# Redesigning a minibinder against ribosomal protein uS8c

The target is uS8c, a protein of the small ribosomal subunit in green plant chloroplasts.

Target sequence: MHTIADTLTRIRNAQLRKARYVLIPKTNMAKQLVMILSNEGFLEGVEELSQKTQKVSQHFLRVSLPEQSQTTKAKPHVMKVVSRPGCRVYVNCKNIPTPRQNMSVCILSTSKGLLTNKEARLLGVGGEVLCTIW

The starting design is a helical minibinder of 92 residues: PSEEELSDFIQAVFDRVAEYLKASPGERERITRDAARELIGMAEDRDAVETARMGIDAARAYVEQQGGDPDGLEMLDELEERFERLAEEKFQ

Backbone model:
Amino acid sequence: MHTIADTLTRIRNAQLRKARYVLIPKTNMAKQLVMILSNEGFLEGVEELSQKTQKVSQHFLRVSLPEQSQTTKAKPHVMKVVSRPGCRVYVNCKNIPTPRQNMSVCILSTSKGLLTNKEARLLGVGGEVLCTIW
Amino acid sequence: PSEEELSDFIQAVFDRVAEYLKASPGERERITRDAARELIGMAEDRDAVETARMGIDAARAYVEQQGGDPDGLEMLDELEERFERLAEEKFQ
């Protein structure tokens, strides 16, 4: 199971339904991802949530989605997985993608954790290119 | 939403998934339809609709954690679709 792809799919599906929230199973990778997305303005917020039912304990990240107004036809952000099982994409610090159009962001998995392309370049580290968001 | 309210929605979805998985194929559509109507009946306002959505999210996560039974996931997808249509009708 590819945690990044699963998380992005859940977020995209919730945006299509115009939901205000989506629950993401809490993993270290999912938490880092949604925190970056929130800090970059693609999500409105992230909260941790623990839930117990009939002796089942579940831990979630409750992700707040940008509100979509019917009077302003704002386009939802596009999220694309880059590195996949069976086709990994790695870059060194000199080859970090610099998206040239719009306000796109690349997220990399590095020795210092998940970083945006700008953060990875600033810190001089390369890594695996996980996804691009615009 | 309160922890108790979310727990109520999650429990309702869990119970219907369990019923669905034990049922014959001929009864599965009725169970899913009844589950959607139960959830919308529990949703007293637009905030409760959001809580119901989260209840479905939580139930899906549980089914995936338990091995991803394709019948259970299919039921949850249909339940979600029916619930969204009912919520749109009830609250516009």
């Amino acid at each position: 199971m590819h945690t990044i792809a699963d998380t992005l799919t859940r977020i995209r599906n919730a945006q299509l339904r115009k939901a205000r929230y989506v629950l993401i199973p809490k993993t270290n990778m999912a938490k880092q991802l949604v925190m970056i997305l929130s800090n970059e303005g693609f999500l409105e917020g992230v909260e941790e949530l623990s839930q117990k039912t009939q002796k089942v304990s579940q831990h979630f990240l409750r992700v707040s989605l940008p509100e979509q107004s019917q009077t302003t036809k704002a386009k939802p952000h596009v999220m694309k997985v880059v590195s996949r099982p069976g086709c990994r994409v790695y870059v060194n610090c000199k080859n970090i993608p610099t998206p040239r159009q719009n306000m796109s962001v690349c997220i990399l998995s590095t020795s210092k954790g998940l970083l945006t392309n700008k953060e990875a370049r600033l810190l001089g580290v390369g890594g695996e290119v996980l996804c691009t968001i615009w | 939403p309160s922890e108790e309210e979310l727990s109520d929605f999650i429990q309702a979805v869990f119970d219907r998934v369990a019923e669905y998985l034990k049922a014959s194929p001929g009864e599965r559509e009725r169970i899913t339809r009844d589950a959607a109507r139960e959830l919308i009946g529990m949703a007293e306002d637009r905030d409760a609709v959001e809580t119901a959505r989260m209840g479905i999210d939580a139930a899906r996560a549980y089914v995936e954690q338990q091995g991803g039974d394709p019948d259970g996931l299919e039921m949850l997808d249909e339940l979600e679709e029916r619930f969204e249509r009912l919520a749109e009708e009830k609250f516009q």

The site on the target includes helical Arg10 and Arg17, strand residues Leu23, Gln51 and Phe60, and loops bearing Ala19, Arg20 and Thr53 to Val56. All structures and binding outcomes here are computed, and none is measured.

Each variant is made from the working design, the best so far, and compared with it. Residues belong to the binder unless assigned to the target.

## 1. What do F14V and R53K do?

They are predicted to be very damaging, and the variant has no reliable pose. Phe14 on helix 1 grazes target Thr53 and Gln58, while Arg53 on helix 3 rests on target Ala19. Both side chains shrink, and their effects cannot be separated.

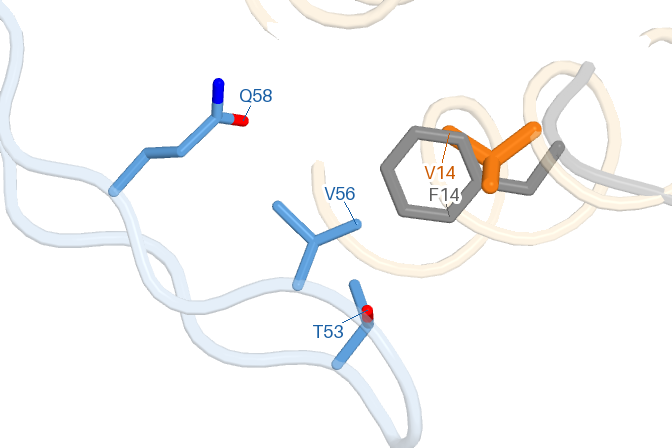
F14V near target Thr53, Val56 and Gln58, with the old side chain gray, the new one orange and target residues blue. Each close-up shows one of several predicted models, with close polar atoms joined by dashes; the text follows the consensus of the predictions, so the two can differ.

## 2. How do S7A and Y62W fare?

The variant is far inferior by the score and cannot be placed with confidence. Ser7 on helix 1 only brushes the target, but Tyr62 on helix 3 lies against target Val56, where tryptophan may be too bulky.

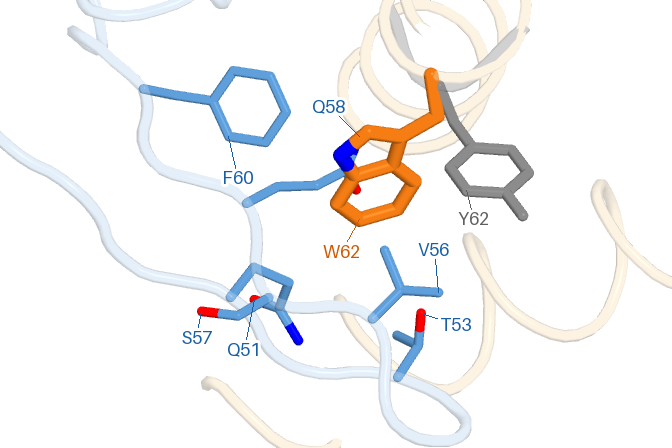
Y62W superimposed on the earlier design's pose, near target Val56, Gln58 and Phe60.

## 3. What follows from T51N and R53F?

They are expected to enhance affinity and enter the working design. Position 51 on helix 3 makes no lasting contact either way. Position 53 moves from target Ala19 to target Arg17, plausibly because an aromatic ring suits an arginine neighbor better than another positive charge does.

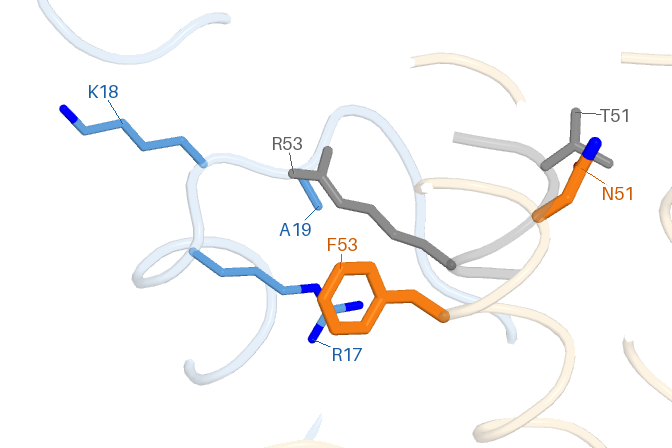
R53F and T51N near target Arg17, Lys18 and Ala19.

## 4. What about R60K with L73Q?

This variant is predicted to bind much more weakly. Arg60 on helix 3 lies against target Arg10 despite their like charges, whereas lysine hardly reaches it. Leu73 on helix 4 is off the interface, though a polar replacement could unsettle the binder's fold.

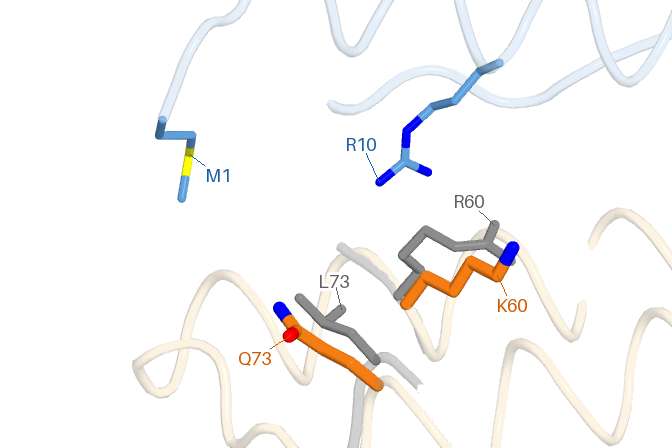
R60K and L73Q with target Met1 and Arg10.

## 5. Where do Q11D and F14V lead?

The pair is predicted to be advantageous and is carried forward. Gln11 on helix 1 only skims the target loop, but Asp11 hydrogen-bonds to target Thr53 and the backbone of target Gln54 and Lys55. Val14 gives up phenylalanine's packing on target Thr53. F14V also appears in variant 1, so its effect may depend on context.

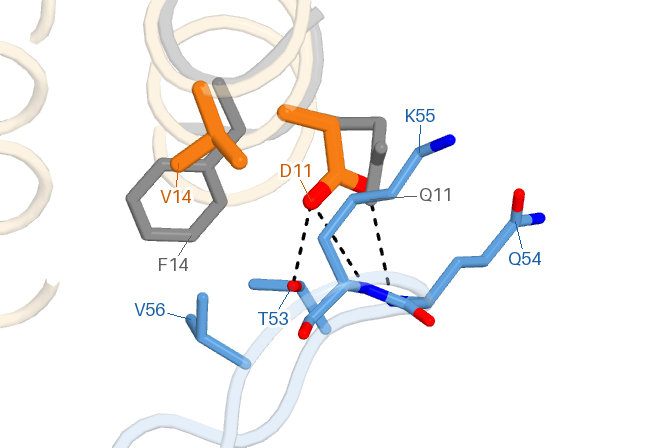
Q11D and F14V beside target Thr53, Gln54, Lys55 and Val56.

## 6. What happens with P1V and A58P?

They are expected to reduce affinity sharply, and no dependable pose emerges. Pro1 makes no lasting target contact, while Ala58 sits against target Phe60. Proline there probably distorts helix 3.

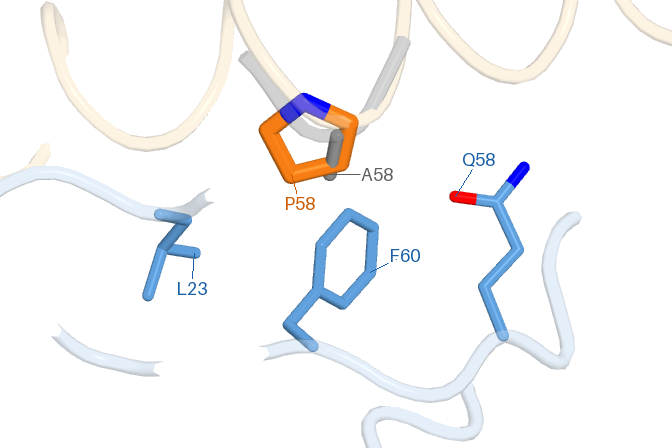
A58P near target Leu23, Gln58 and Phe60.

## 7. How does the design respond to A61M and E80Q?

It is predicted to bind far more weakly. Met61 on helix 3 reaches beyond target Phe60 to target Arg10 and Leu23 to Pro25, but Asp57 loses its hold on target Leu23. On helix 4, neutral Gln80 forfeits glutamate's salt bridges to target Arg10 and Arg17. Either crowding or lost charge could be responsible.

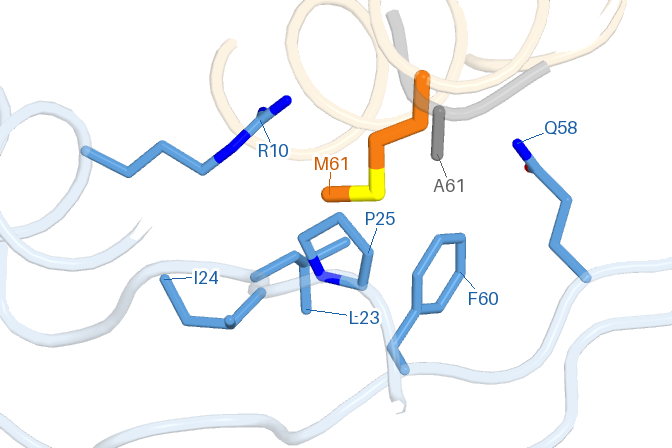
A61M among target Arg10, Leu23, Ile24, Pro25 and Phe60.

## 8. What comes of S7L and F53D?

This combination is predicted to be severely damaging. Leu7 lies against target Gln51 and Thr53 but cannot make serine's hydrogen bond to the former. Asp53 loses the ring's contact with target Arg17 and forms no salt bridge, despite its complementary charge. Asp57 also loses its bond to the backbone of target Leu23.

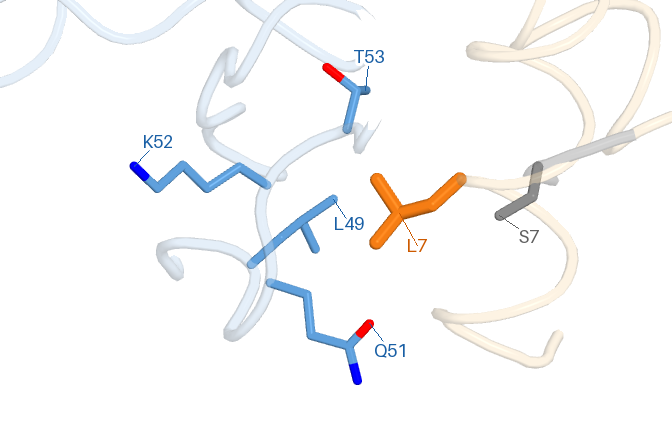
S7L near target Leu49, Gln51 and Thr53.

## 9. What is the effect of I10A and Q65E?

The variant is inferior by the score. Ile10 on helix 1 nestles against target Gln51 and Thr53, which alanine does not reach. Glu65 on helix 3 gains a hydrogen bond to target Gln58, apparently too little to compensate.

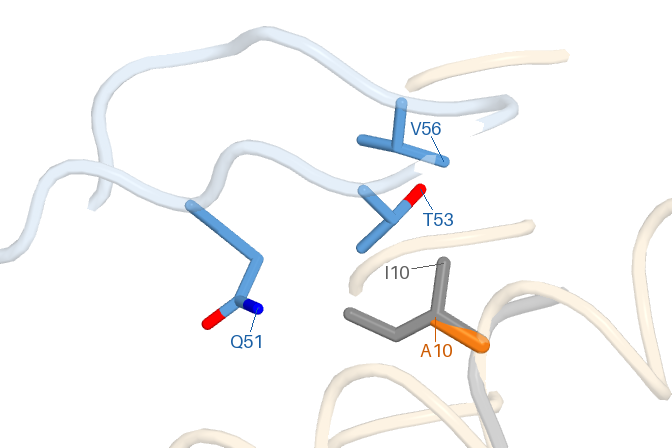
I10A facing target Gln51, Thr53 and Val56.

## 10. How do E50K and D77N compare?

They are expected to reduce affinity greatly, leaving the pose uncertain. Glu50 on helix 3 accepts hydrogen bonds from the backbone of target Arg20 and Tyr21. Lysine cannot do this and brings positive charge to a basic loop. Asp77 on helix 4 has no lasting target contact.

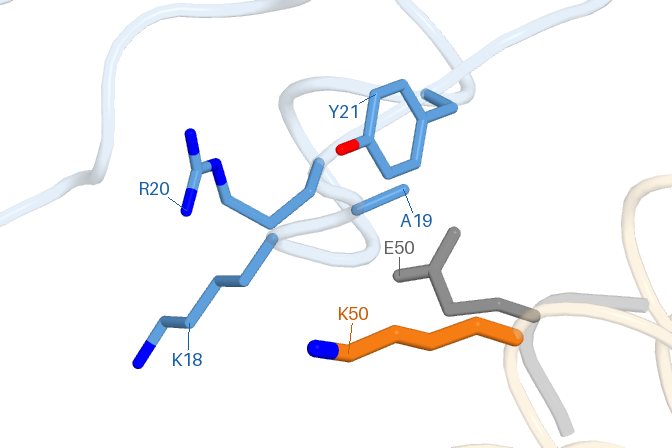
E50K beside target Lys18, Ala19, Arg20 and Tyr21.

## 11. What do D11N and E84N bring?

They are predicted to be tolerated, with essentially no change, and are not adopted. Asn11 keeps the hydrogen bond to target Thr53 but loses those to the loop backbone. New contacts with target Val56 and Gln58 may offset this. Position 84 on helix 4 grazes target Arg17 either way.

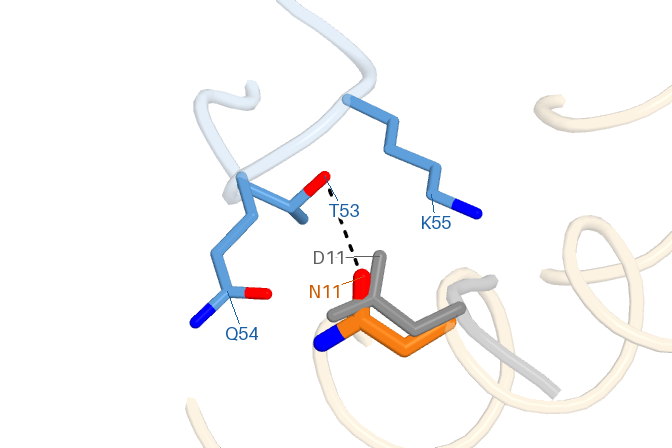
D11N beside target Thr53, Gln54 and Lys55.

## 12. What happens with E50I and E84A?

Predicted binding is much weaker. Ile50 touches target Arg20 and Tyr21, but its hydrocarbon side chain cannot replace glutamate's hydrogen bonds to their backbone. That seems the likelier cause, since Ala84 gives up only a glancing contact with target Arg17.

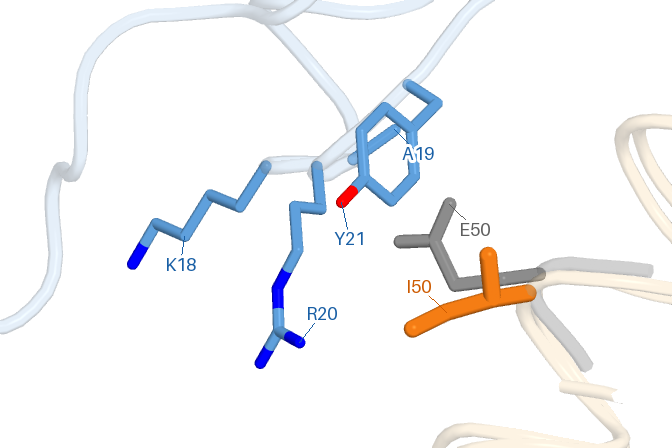
E50I near target Ala19, Arg20 and Tyr21.

## 13. How do E50W and A58W fare?

The variant is far inferior by the score, with no trustworthy pose. Trp50 lacks the carboxylate that engages the target backbone, and Trp58 probably overfills alanine's space against target Phe60.

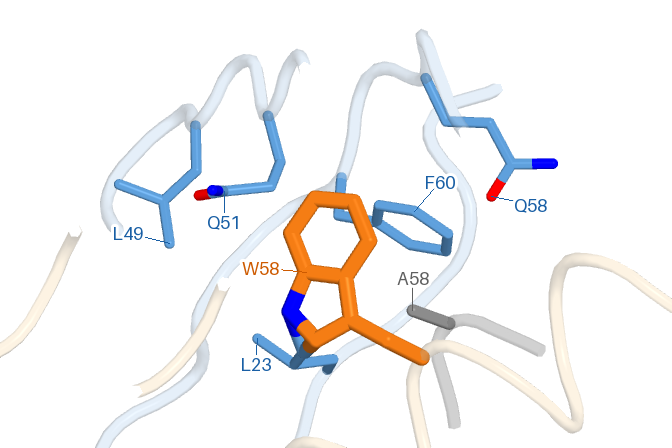
A58W near target Leu23, Leu49, Gln51 and Phe60.

## 14. What about E50D with A58Q?

These substitutions are predicted to be highly damaging, and the pose is again unresolved. Asp50 keeps the charge but may be too short to reach the backbone of target Arg20. Gln58 adds polar bulk beside target Phe60.

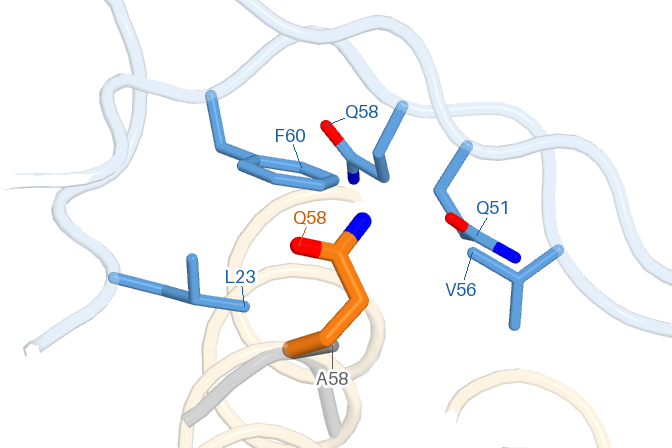
A58Q near target Leu23, Val56, Gln58 and Phe60.

## 15. What follows from F53Y and E80D?

They are expected to reduce affinity. Tyr53 still lies against target Arg17. The shorter Asp80 keeps a salt bridge to that arginine but loses the one to target Arg10. New salt bridges from Asp57 and Glu64 evidently do not compensate.

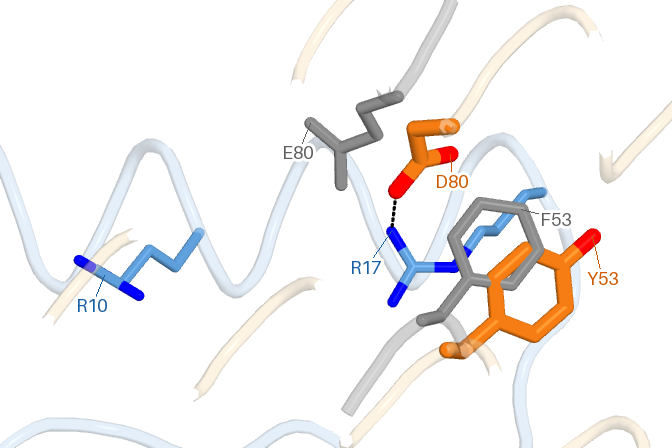
E80D and F53Y with target Arg10 and Arg17.

## 16. Where do I10L and F53R lead?

The variant is predicted to bind more weakly. Leu10 trades contact with target Thr53 for target Val56, and Asp11 loses its bonds to the loop backbone. Arg53 returns to target Ala19, placing a like charge near target Arg17.

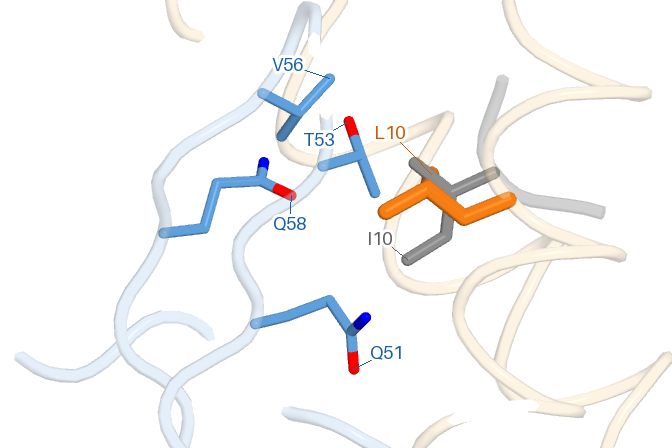
I10L facing target Gln51, Thr53 and Val56.

## 17. What do D47S and F53Y do?

A large loss of affinity is expected. Ser47 on helix 3 gives up aspartate's salt bridge to target Arg20, while Tyr53 keeps the ring against target Arg17. The lost bridge is the visible difference, though tyrosine, shared with variant 15, may contribute.

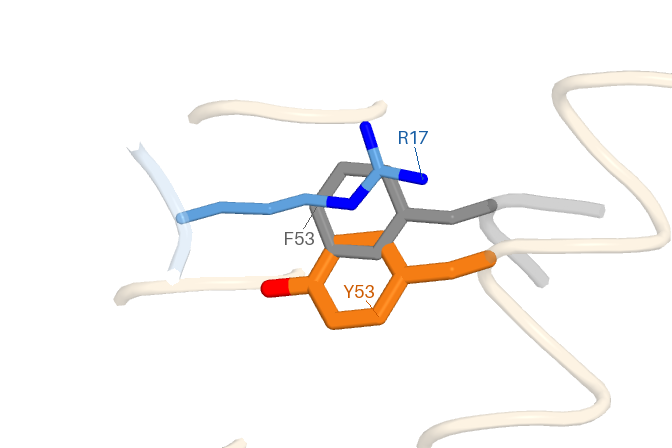
F53Y beside target Arg17.

## 18. What comes of E50P and D57H?

The pair is predicted to be very damaging and yields no credible pose. Both substitutions remove helix 3 carboxylates that bond to the target backbone, Glu50 at target Arg20 and Tyr21, and Asp57 at target Leu23. Proline may also strain the helix.

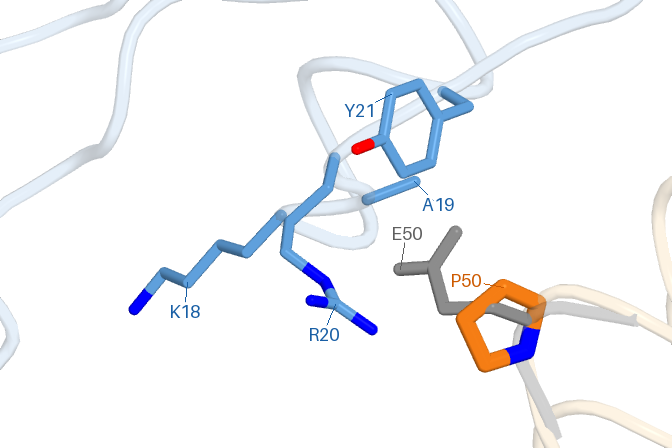
E50P superimposed on the earlier design's pose, near target Ala19, Arg20 and Tyr21.

## 19. What is the effect of M42R and E78D?

The variant is predicted to bind more tightly and becomes the working design. Neither position 42 on helix 2 nor position 78 on helix 4 makes lasting target contact, before or after. Ile10 newly touches target Val56, but the contacts do not clearly explain the gain.

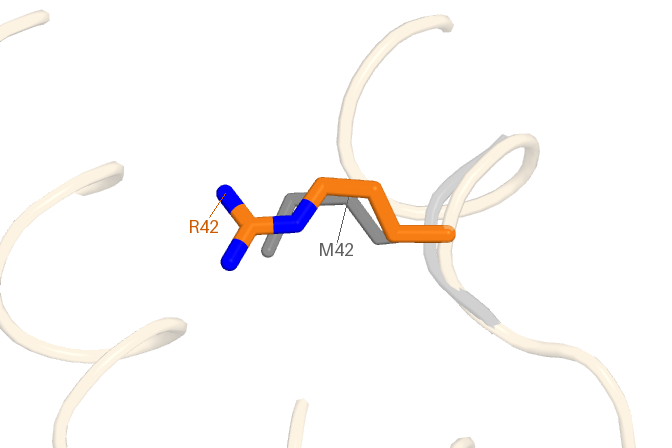
M42R, with no target residue close enough to be drawn.

## What does this target want from a binder?

The best design carries Q11D, F14V, M42R, T51N, R53F and E78D. It is far superior to the starting design by the score, and its interface is confidently predicted.

Final sequence: PSEEELSDFIDAVVDRVAEYLKASPGERERITRDAARELIGRAEDRDAVENAFMGIDAARAYVEQQGGDPDGLEMLDDLEERFERLAEEKFQ

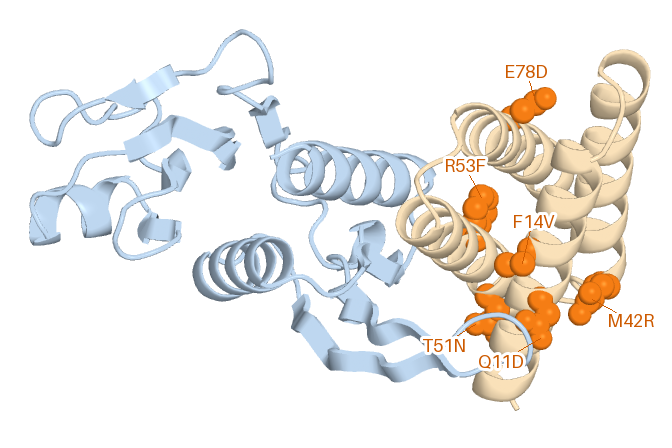
The final complex, with the target pale blue, the binder pale orange and side chains that differ from the start as orange spheres.

Because substitutions come in pairs, preferences at single positions are inferences. The predictions favor acidic side chains, with Glu50 and Asp57 engaging the target backbone at Arg20 and Leu23, and Asp47 and Glu80 pairing with target Arg20 and Arg17. They also favor phenylalanine at position 53, against target Arg17, and keeping Arg60 against target Arg10.

Small alanines at positions 58 and 61 appear to suit target Phe60, beside Met54 on target Leu23 and Tyr62 on target Val56. On helix 1, the models favor Ile10 for packing and a short hydrogen-bonding side chain, aspartate or asparagine, at position 11 against target Thr53.

The predictions argue against replacing Glu50, shortening or neutralizing Glu80, putting charge at position 53, enlarging Ala58 or Ala61, and introducing proline into helix 3.